Mutational review of a nanobody against a Streptomyces HEPN domain protein

The target was the SAV-6107-like HEPN domain-containing protein from Streptomyces: MPEASPTSTDMGRDVDLALALAQGRPTGPAADEVRKRLRSHIWLLVDPAEEYAKDLADSRARDIATATVDHARGLLRDQGGDPAAMLRLLGKAVYHLMRYASQVQRHGQQQ

The starting nanobody, numbered sequentially rather than by an antibody scheme, was: QVQLVESGGGSVQAGGSLRLSCAASGNISSDYAMGWFRQAPGKEREGVAALSSSRGLTYYADSVKGRFTVSLDNAKNTVYLQMNSLKPEDTALYYCAAVPYLIYIAQNDAGGVAYWGQGTQVTVSA

A model of the two together, with the target as the first chain:
């Protein structure tokens, strides 16, 4: 059966968990699962975050956001490196992509 | 509306200790993490420490890890920052903050803060 899509709350909780695991216990089954879920979150967020980045009027802000999205896509292909560093990189990527993707949703829904 | 009120700041000699308190008045959702930013003169505001009691998670900046401890008294709706082994570089205005996630404090993202305290001064003399 298809699993329900994670909410922004679910993703934020995984970001915080990644931060805590990176500081304390960056290896093992719990850390492996968190890295896996964060990659899944990136997969879900990259397209809406890219849409936000392309719509930014300021060219400096657009370049930064575009580079952030590109780096996050790169993390989907990167399986190596230091386990704690990877938790922090994945968590930071999801954090930024969530903020970008929420801006698209906010503009489209009107308050 | 939520108000955060800090107390416990002051002056201390290097090596000393201080305990900051942040009392919340109003309805703070258990969905918030509570934490601390600090700003020294001429420097950007930086995240110091945070706690998500509902998740049992804490965060400490590398510069304070091992010396500072964040804790919560649920009955008083108050978060504490115990600061031990204080150094002159800990001198700053300390702000209590409510954030949706610890990452806001870890990334020095003051723009994500939902509620701020007024700030309390900590001065550490050599």
């Amino acid at each position: 059966m298809p699993e329900a899509s994670p909410t922004s709350t679910d993703m934020g909780r995984d970001v915080d968990l990644a931060l805590a695991l990176a500081q304390g216990r960056p290896t093992g089954p719990a850390a492996d699962e968190v890295r896996k879920r964060l990659r899944s979150h990136i997969w879900l967020l990259v397209d809406p975050a890219e849409e936000y980045a392309k719509d930014l009027a300021d060219s400096r802000a657009r370049d930064i956001a575009t580079a952030t999205v590109d780096h996050a896509r790169g993390l989907l292909r990167d399986q190596g490196g230091d386990p704690a560093a990877m938790l922090r990189l994945l968590g930071k990527a999801v954090y930024h992509l969530m903020r970008y993707a929420s801006q698209v949703q906010r503009h489209g829904q009107q308050q | 509306q939520v108000q955060l009120v800090e107390s416990g700041g002051g002056s201390v000699q290097a090596g000393g200790s201080l305990r900051l308190s942040c009392a919340a008045s109003g309805n703070i959702s258990s969905d918030y993490a509570m934490g601390w930013f600090r700003q020294a003169p001429g420097k950007e505001r930086e995240g110091v420490a945070a706690l998500s009691s509902s998740r049992g998670l804490t965060y400490y900046a590398d510069s304070v890890k091992g010396r500072f401890t964040v804790s919560l008294d649920n009955a008083k709706n108050t978060v504490y920052l115990q600061m031990n082994s204080l150094k002159p570089e800990d001198t700053a205005l300390y702000y209590c903050a409510a954030v949706p996630y610890l990452i806001y404090i870890a990334q020095n993202d003051a723009g994500g803060v939902a509620y701020w305290g007024q700030g309390t001064q900590v001065t550490v003399s050599a």

All structures and binding outcomes described here were computed, and none was measured.

The first variant carried Ile103His in the nanobody's CDR3, and tighter binding was computed for it. Isoleucine had rested against target Val15 and Tyr95 while its backbone hydrogen-bonded to target Asp16. Histidine kept all three interactions, although nanobody Gln107 lost contact with target Lys92. A polar ring may suit a spot bordered by both nonpolar groups and a carboxylate, but the contacts did not show a clear cause. This variant became the parent sequence, the design on which further mutations were made.

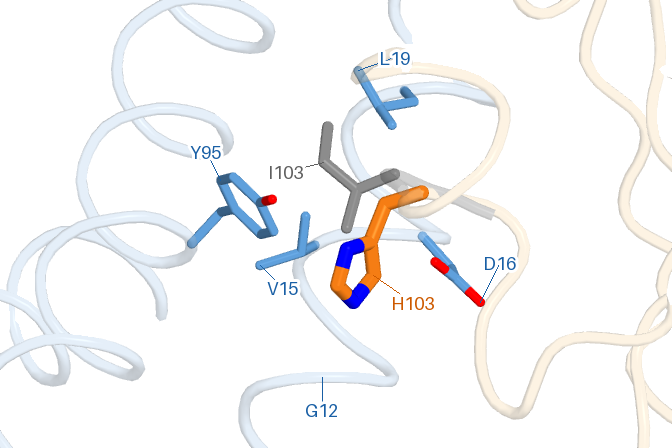
Ile103His near target Val15, Asp16 and Tyr95, with the old side chain in gray, the new one in orange and target residues in blue. Only one of the repeated predictions is pictured each time, with dashes for its possible hydrogen bonds; only those that persist from model to model count as bonds in the text.

Tyr104Ile with Gln107Glu, both in CDR3, appeared detrimental to predicted binding. Both original residues had leaned on target Tyr95. Ile104 only grazed that ring, and Glu107 left it for a salt bridge with target Lys92. The nanobody also lost the backbone hydrogen bond from Tyr60 to target Gln23 and the contact of Tyr101 with target Asp16. The new charge pair apparently did not make up for these losses, though neither mutation could be blamed individually.

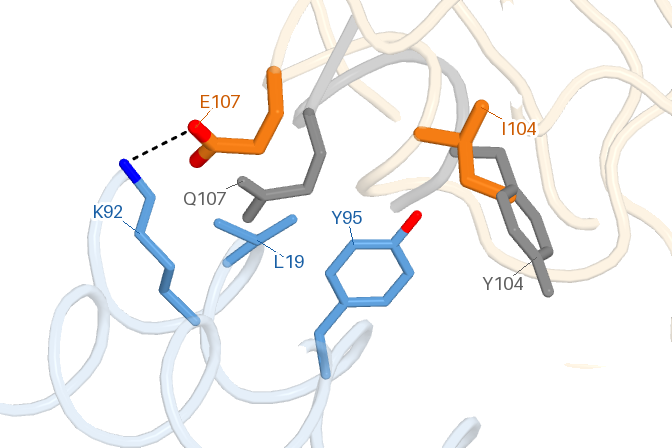
Tyr104Ile and Gln107Glu with target Leu19, Lys92 and Tyr95.

Under Tyr104Leu alone, modelled binding was worse. Tyrosine had lain against target Tyr95, whereas the leucine variant could not be placed on the target with confidence. Losing the contact between two aromatic residues may have mattered in this background, and the parent sequence was kept.

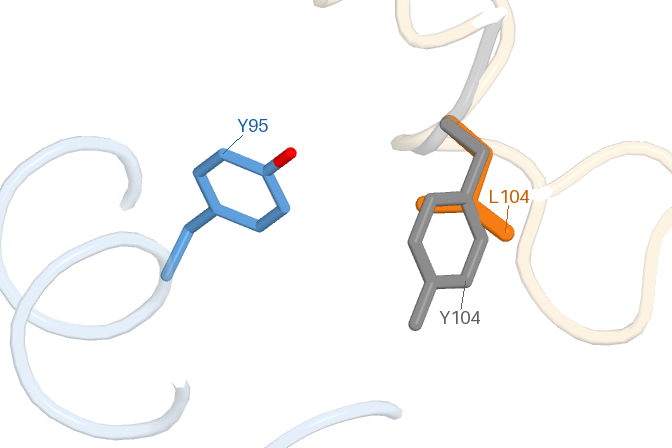
Tyr104Leu beside target Tyr95.

The paired CDR3 substitutions Leu102Ile and Gln107Pro greatly reduced predicted affinity, and no reliable complex emerged. Leu102 had met target Asp16 through both packing and a backbone hydrogen bond, and Gln107 had touched target Tyr95. Isoleucine branches close to the backbone and proline restricts backbone rotation, so either could have distorted the loop.

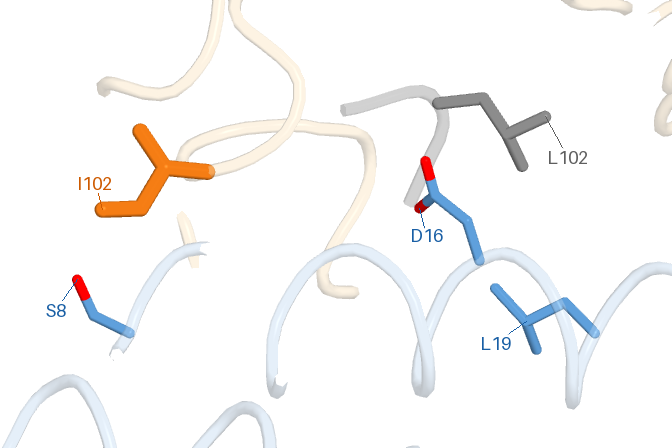
Leu102Ile laid onto the parent's pose, with target Ser8, Asp16 and Leu19.

Tighter binding was computed for Ala106Phe in CDR3. Alanine had only brushed target Leu19, and phenylalanine made no consistent target contact at all. The gains lay elsewhere: nanobody Tyr59 packed against target Leu19 and hydrogen-bonded to target Arg88, while framework Lys65 reached target Gln23. The large ring may have acted indirectly, by settling the loop or adjusting how the nanobody sat. Phe106 joined His103 in the parent sequence.

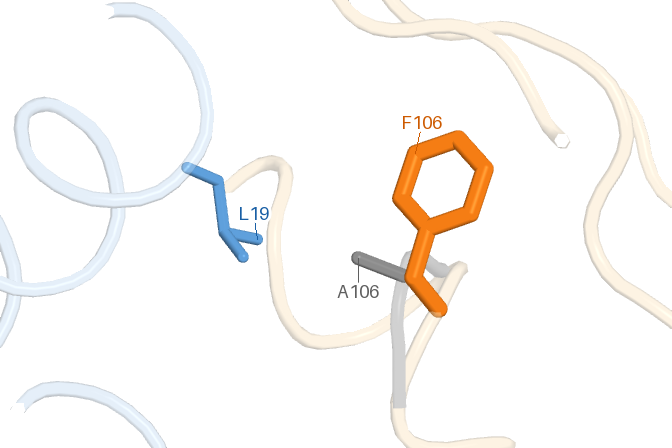
Ala106Phe near target Leu19.

Arg55Phe in CDR2, together with His103Phe, appeared highly detrimental to predicted binding. Arg55 had lain against target Arg13, despite their like charges, and hydrogen-bonded to its backbone; Phe55 lay on target Asp16 and Leu17 instead. In this parent sequence, His103 touched target Gly12 and made a side-chain hydrogen bond to Asp16. Phe103 lost both, while keeping the backbone bond and its contacts with target Val15 and Tyr95 and adding Leu19.

The surrounding contacts also shifted. Nanobody Thr58 and Tyr101 gained hydrogen bonds to target Gln23 and Thr9, respectively, but Leu57 traded target Leu17 for Leu19, and Tyr59 lost its packing on Leu19 and Gln23. Removing two polar side chains from this charged stretch was a plausible cause, although their effects could not be separated. The variant was dropped.

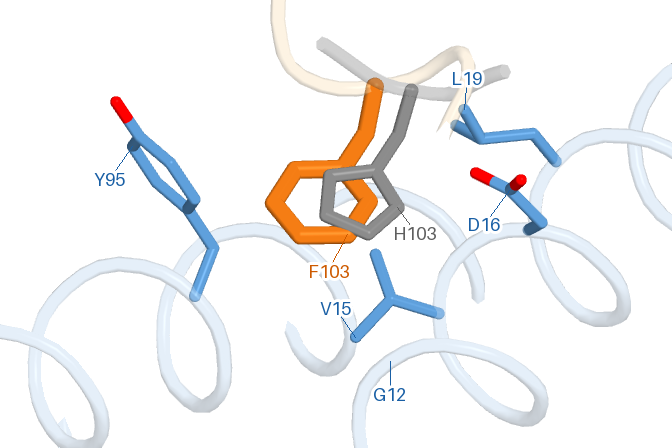
His103Phe with target Gly12, Val15, Asp16, Leu19 and Tyr95.

Under Tyr101Gln in CDR3, modelled binding was much worse, with no dependable docking position. The tyrosine had covered target Gly12, Arg13 and Asp16. A glycine leaves an exposed patch on a helix that a flat ring can cover well, and the flexible, polar glutamine probably could not do the same.

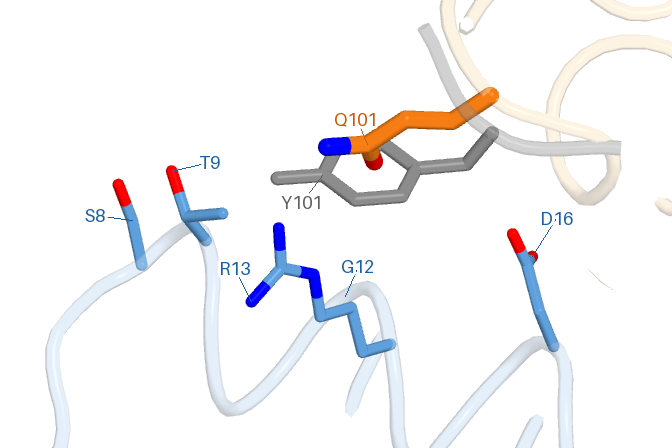
Tyr101Gln with target Gly12, Arg13 and Asp16.

The Tyr101His and Tyr104Trp substitutions together sharply reduced predicted affinity and left the pose uncertain. Both positions stayed aromatic, but the ring over target Gly12, Arg13 and Asp16 shrank while the one against target Tyr95 grew. Aromatic character alone was evidently insufficient at one site or both.

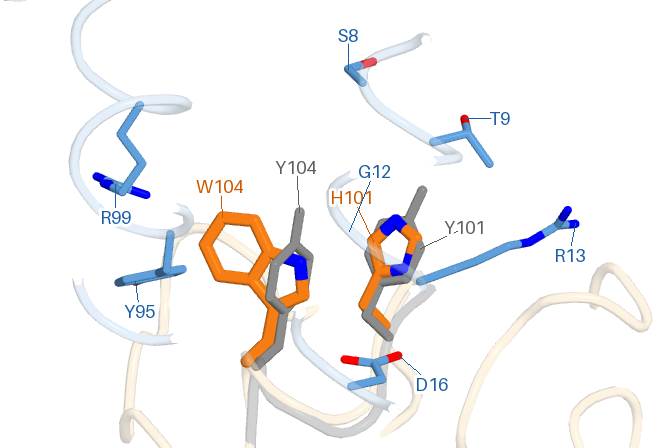
Tyr101His and Tyr104Trp with target Gly12, Arg13, Asp16, Tyr95 and Arg99.

Weaker binding was computed for Tyr104Lys. The packing against target Tyr95 disappeared, and the lysine placed its positive charge near target Arg99. Repulsion and lost packing probably outweighed a salt bridge that formed elsewhere, between nanobody Arg55 and target Asp16. The parent sequence retained its tyrosine.

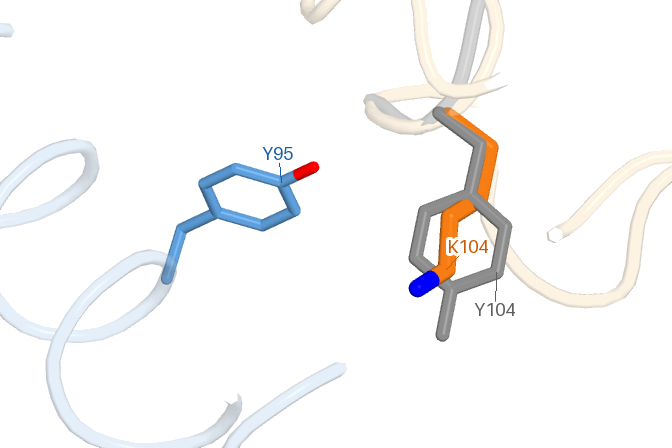
Tyr104Lys beside target Tyr95.

Leu57Gly in CDR2 appeared strongly detrimental to predicted binding. Leucine had sat against target Asp16, Leu17 and Ala20, which span about one turn of helix, and the glycine variant found no convincing placement. Removing the side chain probably left this largely nonpolar patch uncovered and may also have loosened the loop.

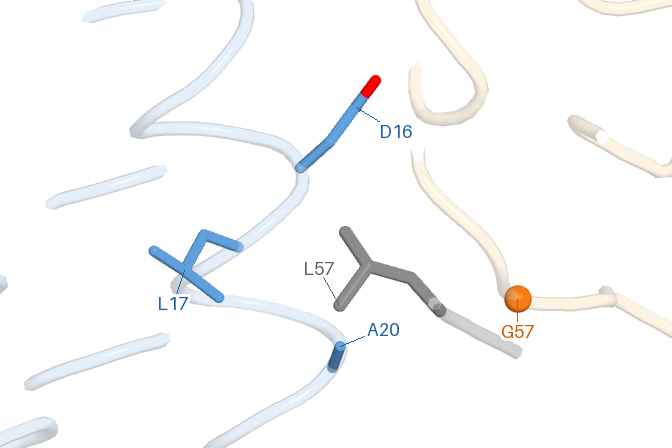
Leu57Gly with target Asp16, Leu17 and Ala20.

Under Tyr101Leu, modelled binding was far worse, and the complex could not be predicted reliably. Leucine offered a hydrophobic surface in place of the ring over target Gly12, Arg13 and Asp16. Taken with the glutamine result, this suggested that the site depended on the shape and reach of tyrosine, which neither a polar nor an aliphatic replacement supplied.

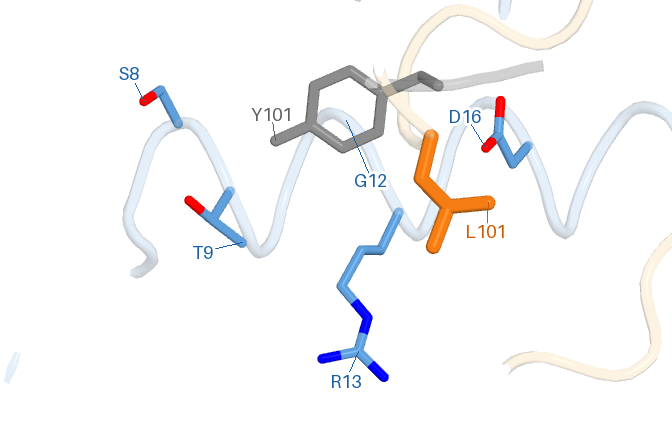
Tyr101Leu laid onto the parent's pose, with target Gly12, Arg13 and Asp16.

The combined substitutions Thr58Ser in CDR2 and Tyr104Leu in CDR3 enhanced predicted affinity. Serine, like threonine, only skimmed target Ala20 and Gln23. Leucine took over the packing against target Tyr95, and nanobody Arg55 gained a salt bridge to target Asp16. That bridge may have helped, but it had also appeared in the weaker Tyr104Lys variant, so it was not sufficient by itself.

Tyr104Leu had been unfavorable earlier, when both Phe106 and Ser58 were absent. Its effect therefore may have depended on the rest of the sequence, or the serine may have offset a cost, and the gain could not be assigned to either mutation. Both entered the parent sequence.

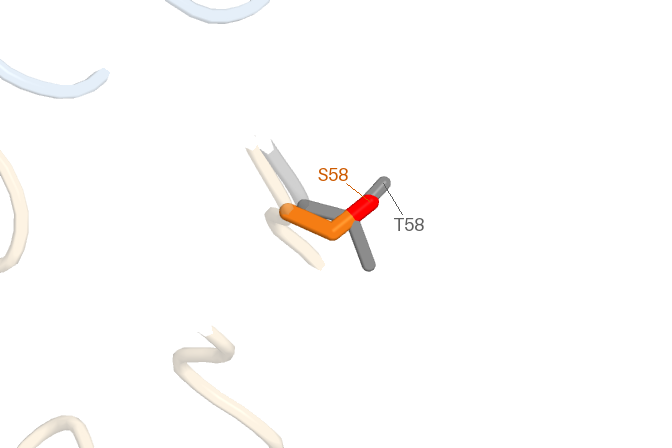
Thr58Ser, with no target residue close enough to be drawn.

Much weaker binding was computed for Asp109Val in CDR3. Aspartate had formed a salt bridge with target Arg99 and had both touched and hydrogen-bonded to target Tyr95. Valine preserved only the packing, which pointed to the carboxylate as the important feature. Elsewhere, nanobody Tyr59 lost its packing on target Arg88, and a new hydrogen bond from Lys65 to the backbone of target Gln23 did not compensate.

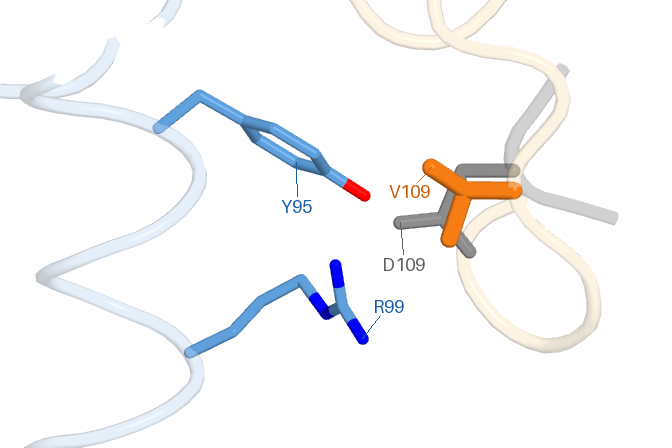
Asp109Val with target Tyr95 and Arg99.

Ser58Pro appeared very detrimental to predicted binding and gave no trustworthy pose. Serine had made only marginal contact with target Ala20 and Gln23, so lost side-chain contacts were an unlikely explanation. Proline removes a backbone hydrogen-bond donor and constrains the chain, and here it may have displaced the neighboring Leu57 and Tyr59, both of which contacted the target.

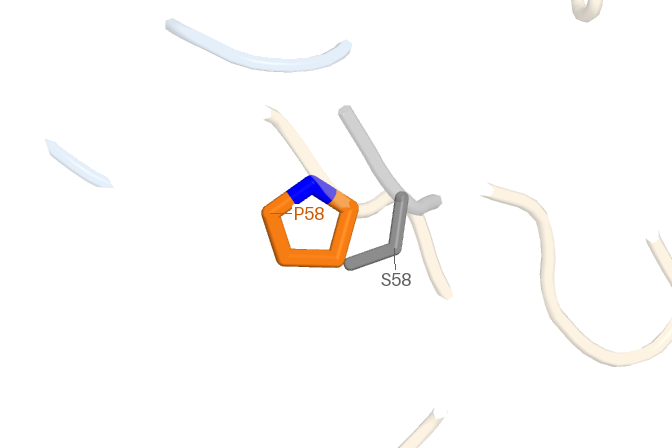
Ser58Pro, with no target residue near enough to be shown.

Under Tyr101Asn with Leu102Arg, modelled binding was much worse and the nanobody's placement was unresolved. The pair removed the ring from target Gly12 and Arg13 and replaced the leucine against target Asp16. Arginine could in principle pair with that aspartate, but no such benefit was evident. The earlier results at position 101 suggested that losing the tyrosine could have been enough to cause the decline.

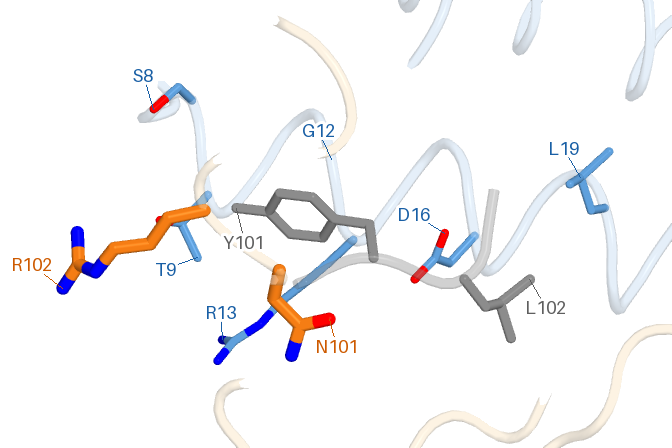
Tyr101Asn and Leu102Arg laid onto the parent's pose, with target Gly12, Arg13, Asp16 and Leu19.

The Leu57Glu substitution greatly reduced predicted affinity, leaving no well-defined complex. It put a carboxylate where leucine had packed against target Leu17 and Ala20, next to the negative charge of target Asp16. Together with the glycine variant, this argued for a nonpolar side chain of some size at this position.

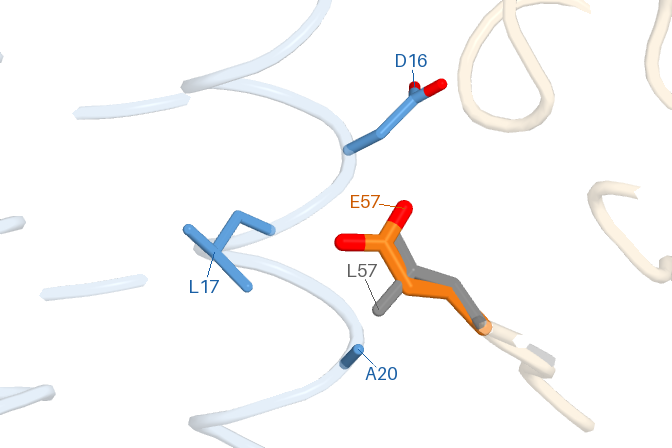
Leu57Glu with target Asp16, Leu17 and Ala20.

Far weaker binding was computed for Leu102Tyr, again without a credible pose. Leucine had fitted against target Asp16 while its backbone hydrogen-bonded to the same residue. The longer, rigid tyrosine may have crowded the target helix and kept the loop from approaching closely enough to make that bond.

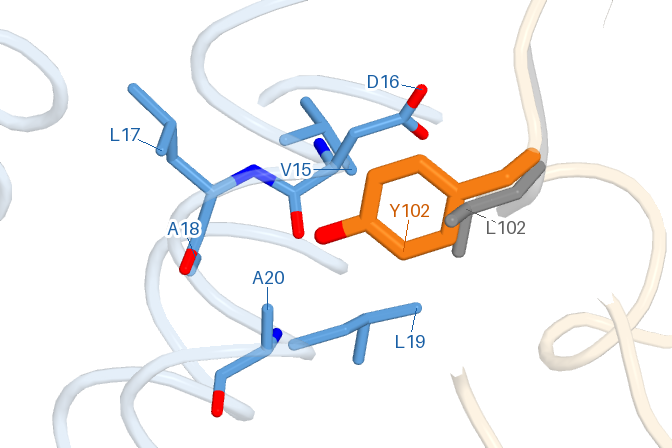
Leu102Tyr laid onto the parent's pose, with target Val15, Asp16, Leu19 and Ala20.

Leu102Lys with Gln107Tyr appeared severely detrimental to predicted binding. The parent's contacts had been Leu102 with target Asp16 and Gln107 with target Tyr95, and the variant had no reliable structure to compare with them. A charge pair at the first site and ring stacking at the second were both chemically conceivable. The outcome matched the other replacements of Leu102, although a cost from Tyr107 could not be excluded.

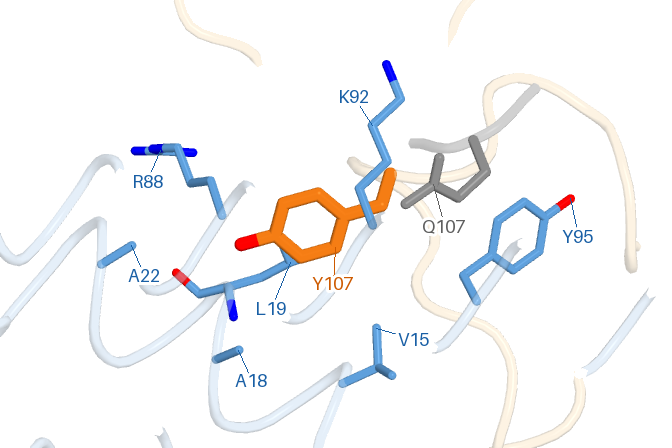
Gln107Tyr laid onto the parent's pose, with target Leu19, Arg88, Lys92 and Tyr95.

Under Tyr59Arg in CDR2, modelled binding was far worse, and no binding position was predicted with confidence. Tyrosine had packed against target Leu19, Gln23 and Arg88 and hydrogen-bonded to Arg88. The replacement removed the ring and would have brought a positive charge toward that target arginine, so both poorer packing and repulsion were likely. The parent sequence was left unchanged.

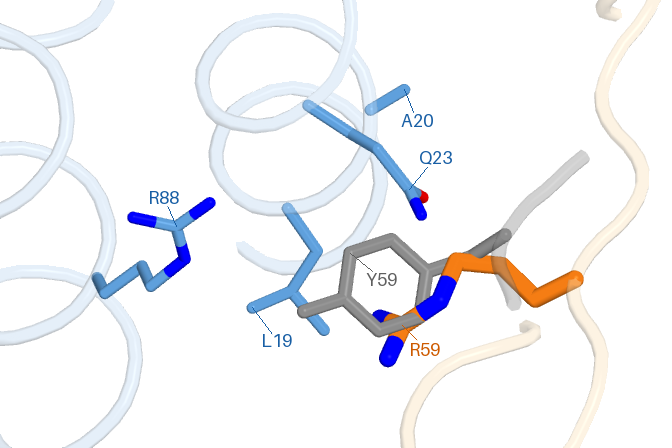
Tyr59Arg with target Leu19, Ala20, Gln23 and Arg88.

The best design overall carried Thr58Ser, Ile103His, Tyr104Leu and Ala106Phe. It was predicted to bind far better than the starting nanobody, and its interface was modelled with confidence.

Its sequence was: QVQLVESGGGSVQAGGSLRLSCAASGNISSDYAMGWFRQAPGKEREGVAALSSSRGLSYYADSVKGRFTVSLDNAKNTVYLQMNSLKPEDTALYYCAAVPYLHLIFQNDAGGVAYWGQGTQVTVSA

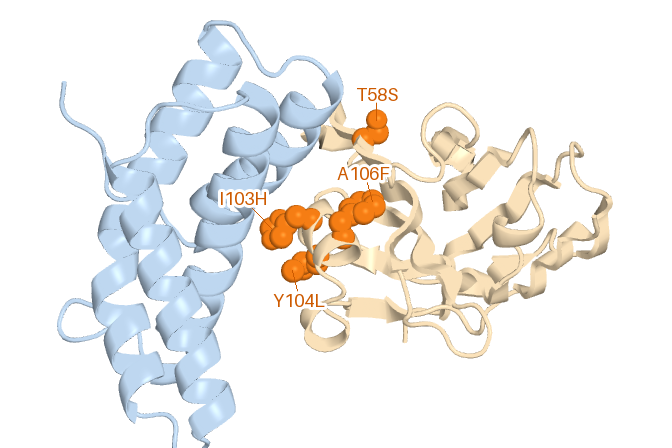
The final complex, with the target in pale blue, the nanobody in pale orange and the side chains that differ from the start as orange spheres.

The predictions favored a binder that covered the target's helical face from Gly12 to Gln23 and also engaged Arg88, Tyr95 and Arg99. Target Asp16 was central, receiving backbone hydrogen bonds from nanobody Leu102 and His103, a side-chain hydrogen bond from His103 and a salt bridge from Arg55. Single mutations gave the clearest support for tyrosine at 101 over target Gly12 and Arg13, leucine at 102, histidine at 103 and a nonpolar side chain at 57 against target Leu17 and Ala20. They also supported tyrosine at 59 against target Leu19 and Arg88, and a carboxylate at 109 for target Tyr95 and Arg99.

Position 104 favored an uncharged side chain able to pack on target Tyr95, with leucine succeeding only alongside Ser58 and Phe106. Phenylalanine at 106 was preferred to alanine despite having no steady target contact. Arg55 and Gln107 were changed only in pairs, so their individual importance remained uncertain. The predictions disfavored positive charges at 59 and 104 near the target's arginines, glycine or an acid at 57, proline at 58, loss of the acid at 109, and every tested variant that replaced Tyr101 or Leu102.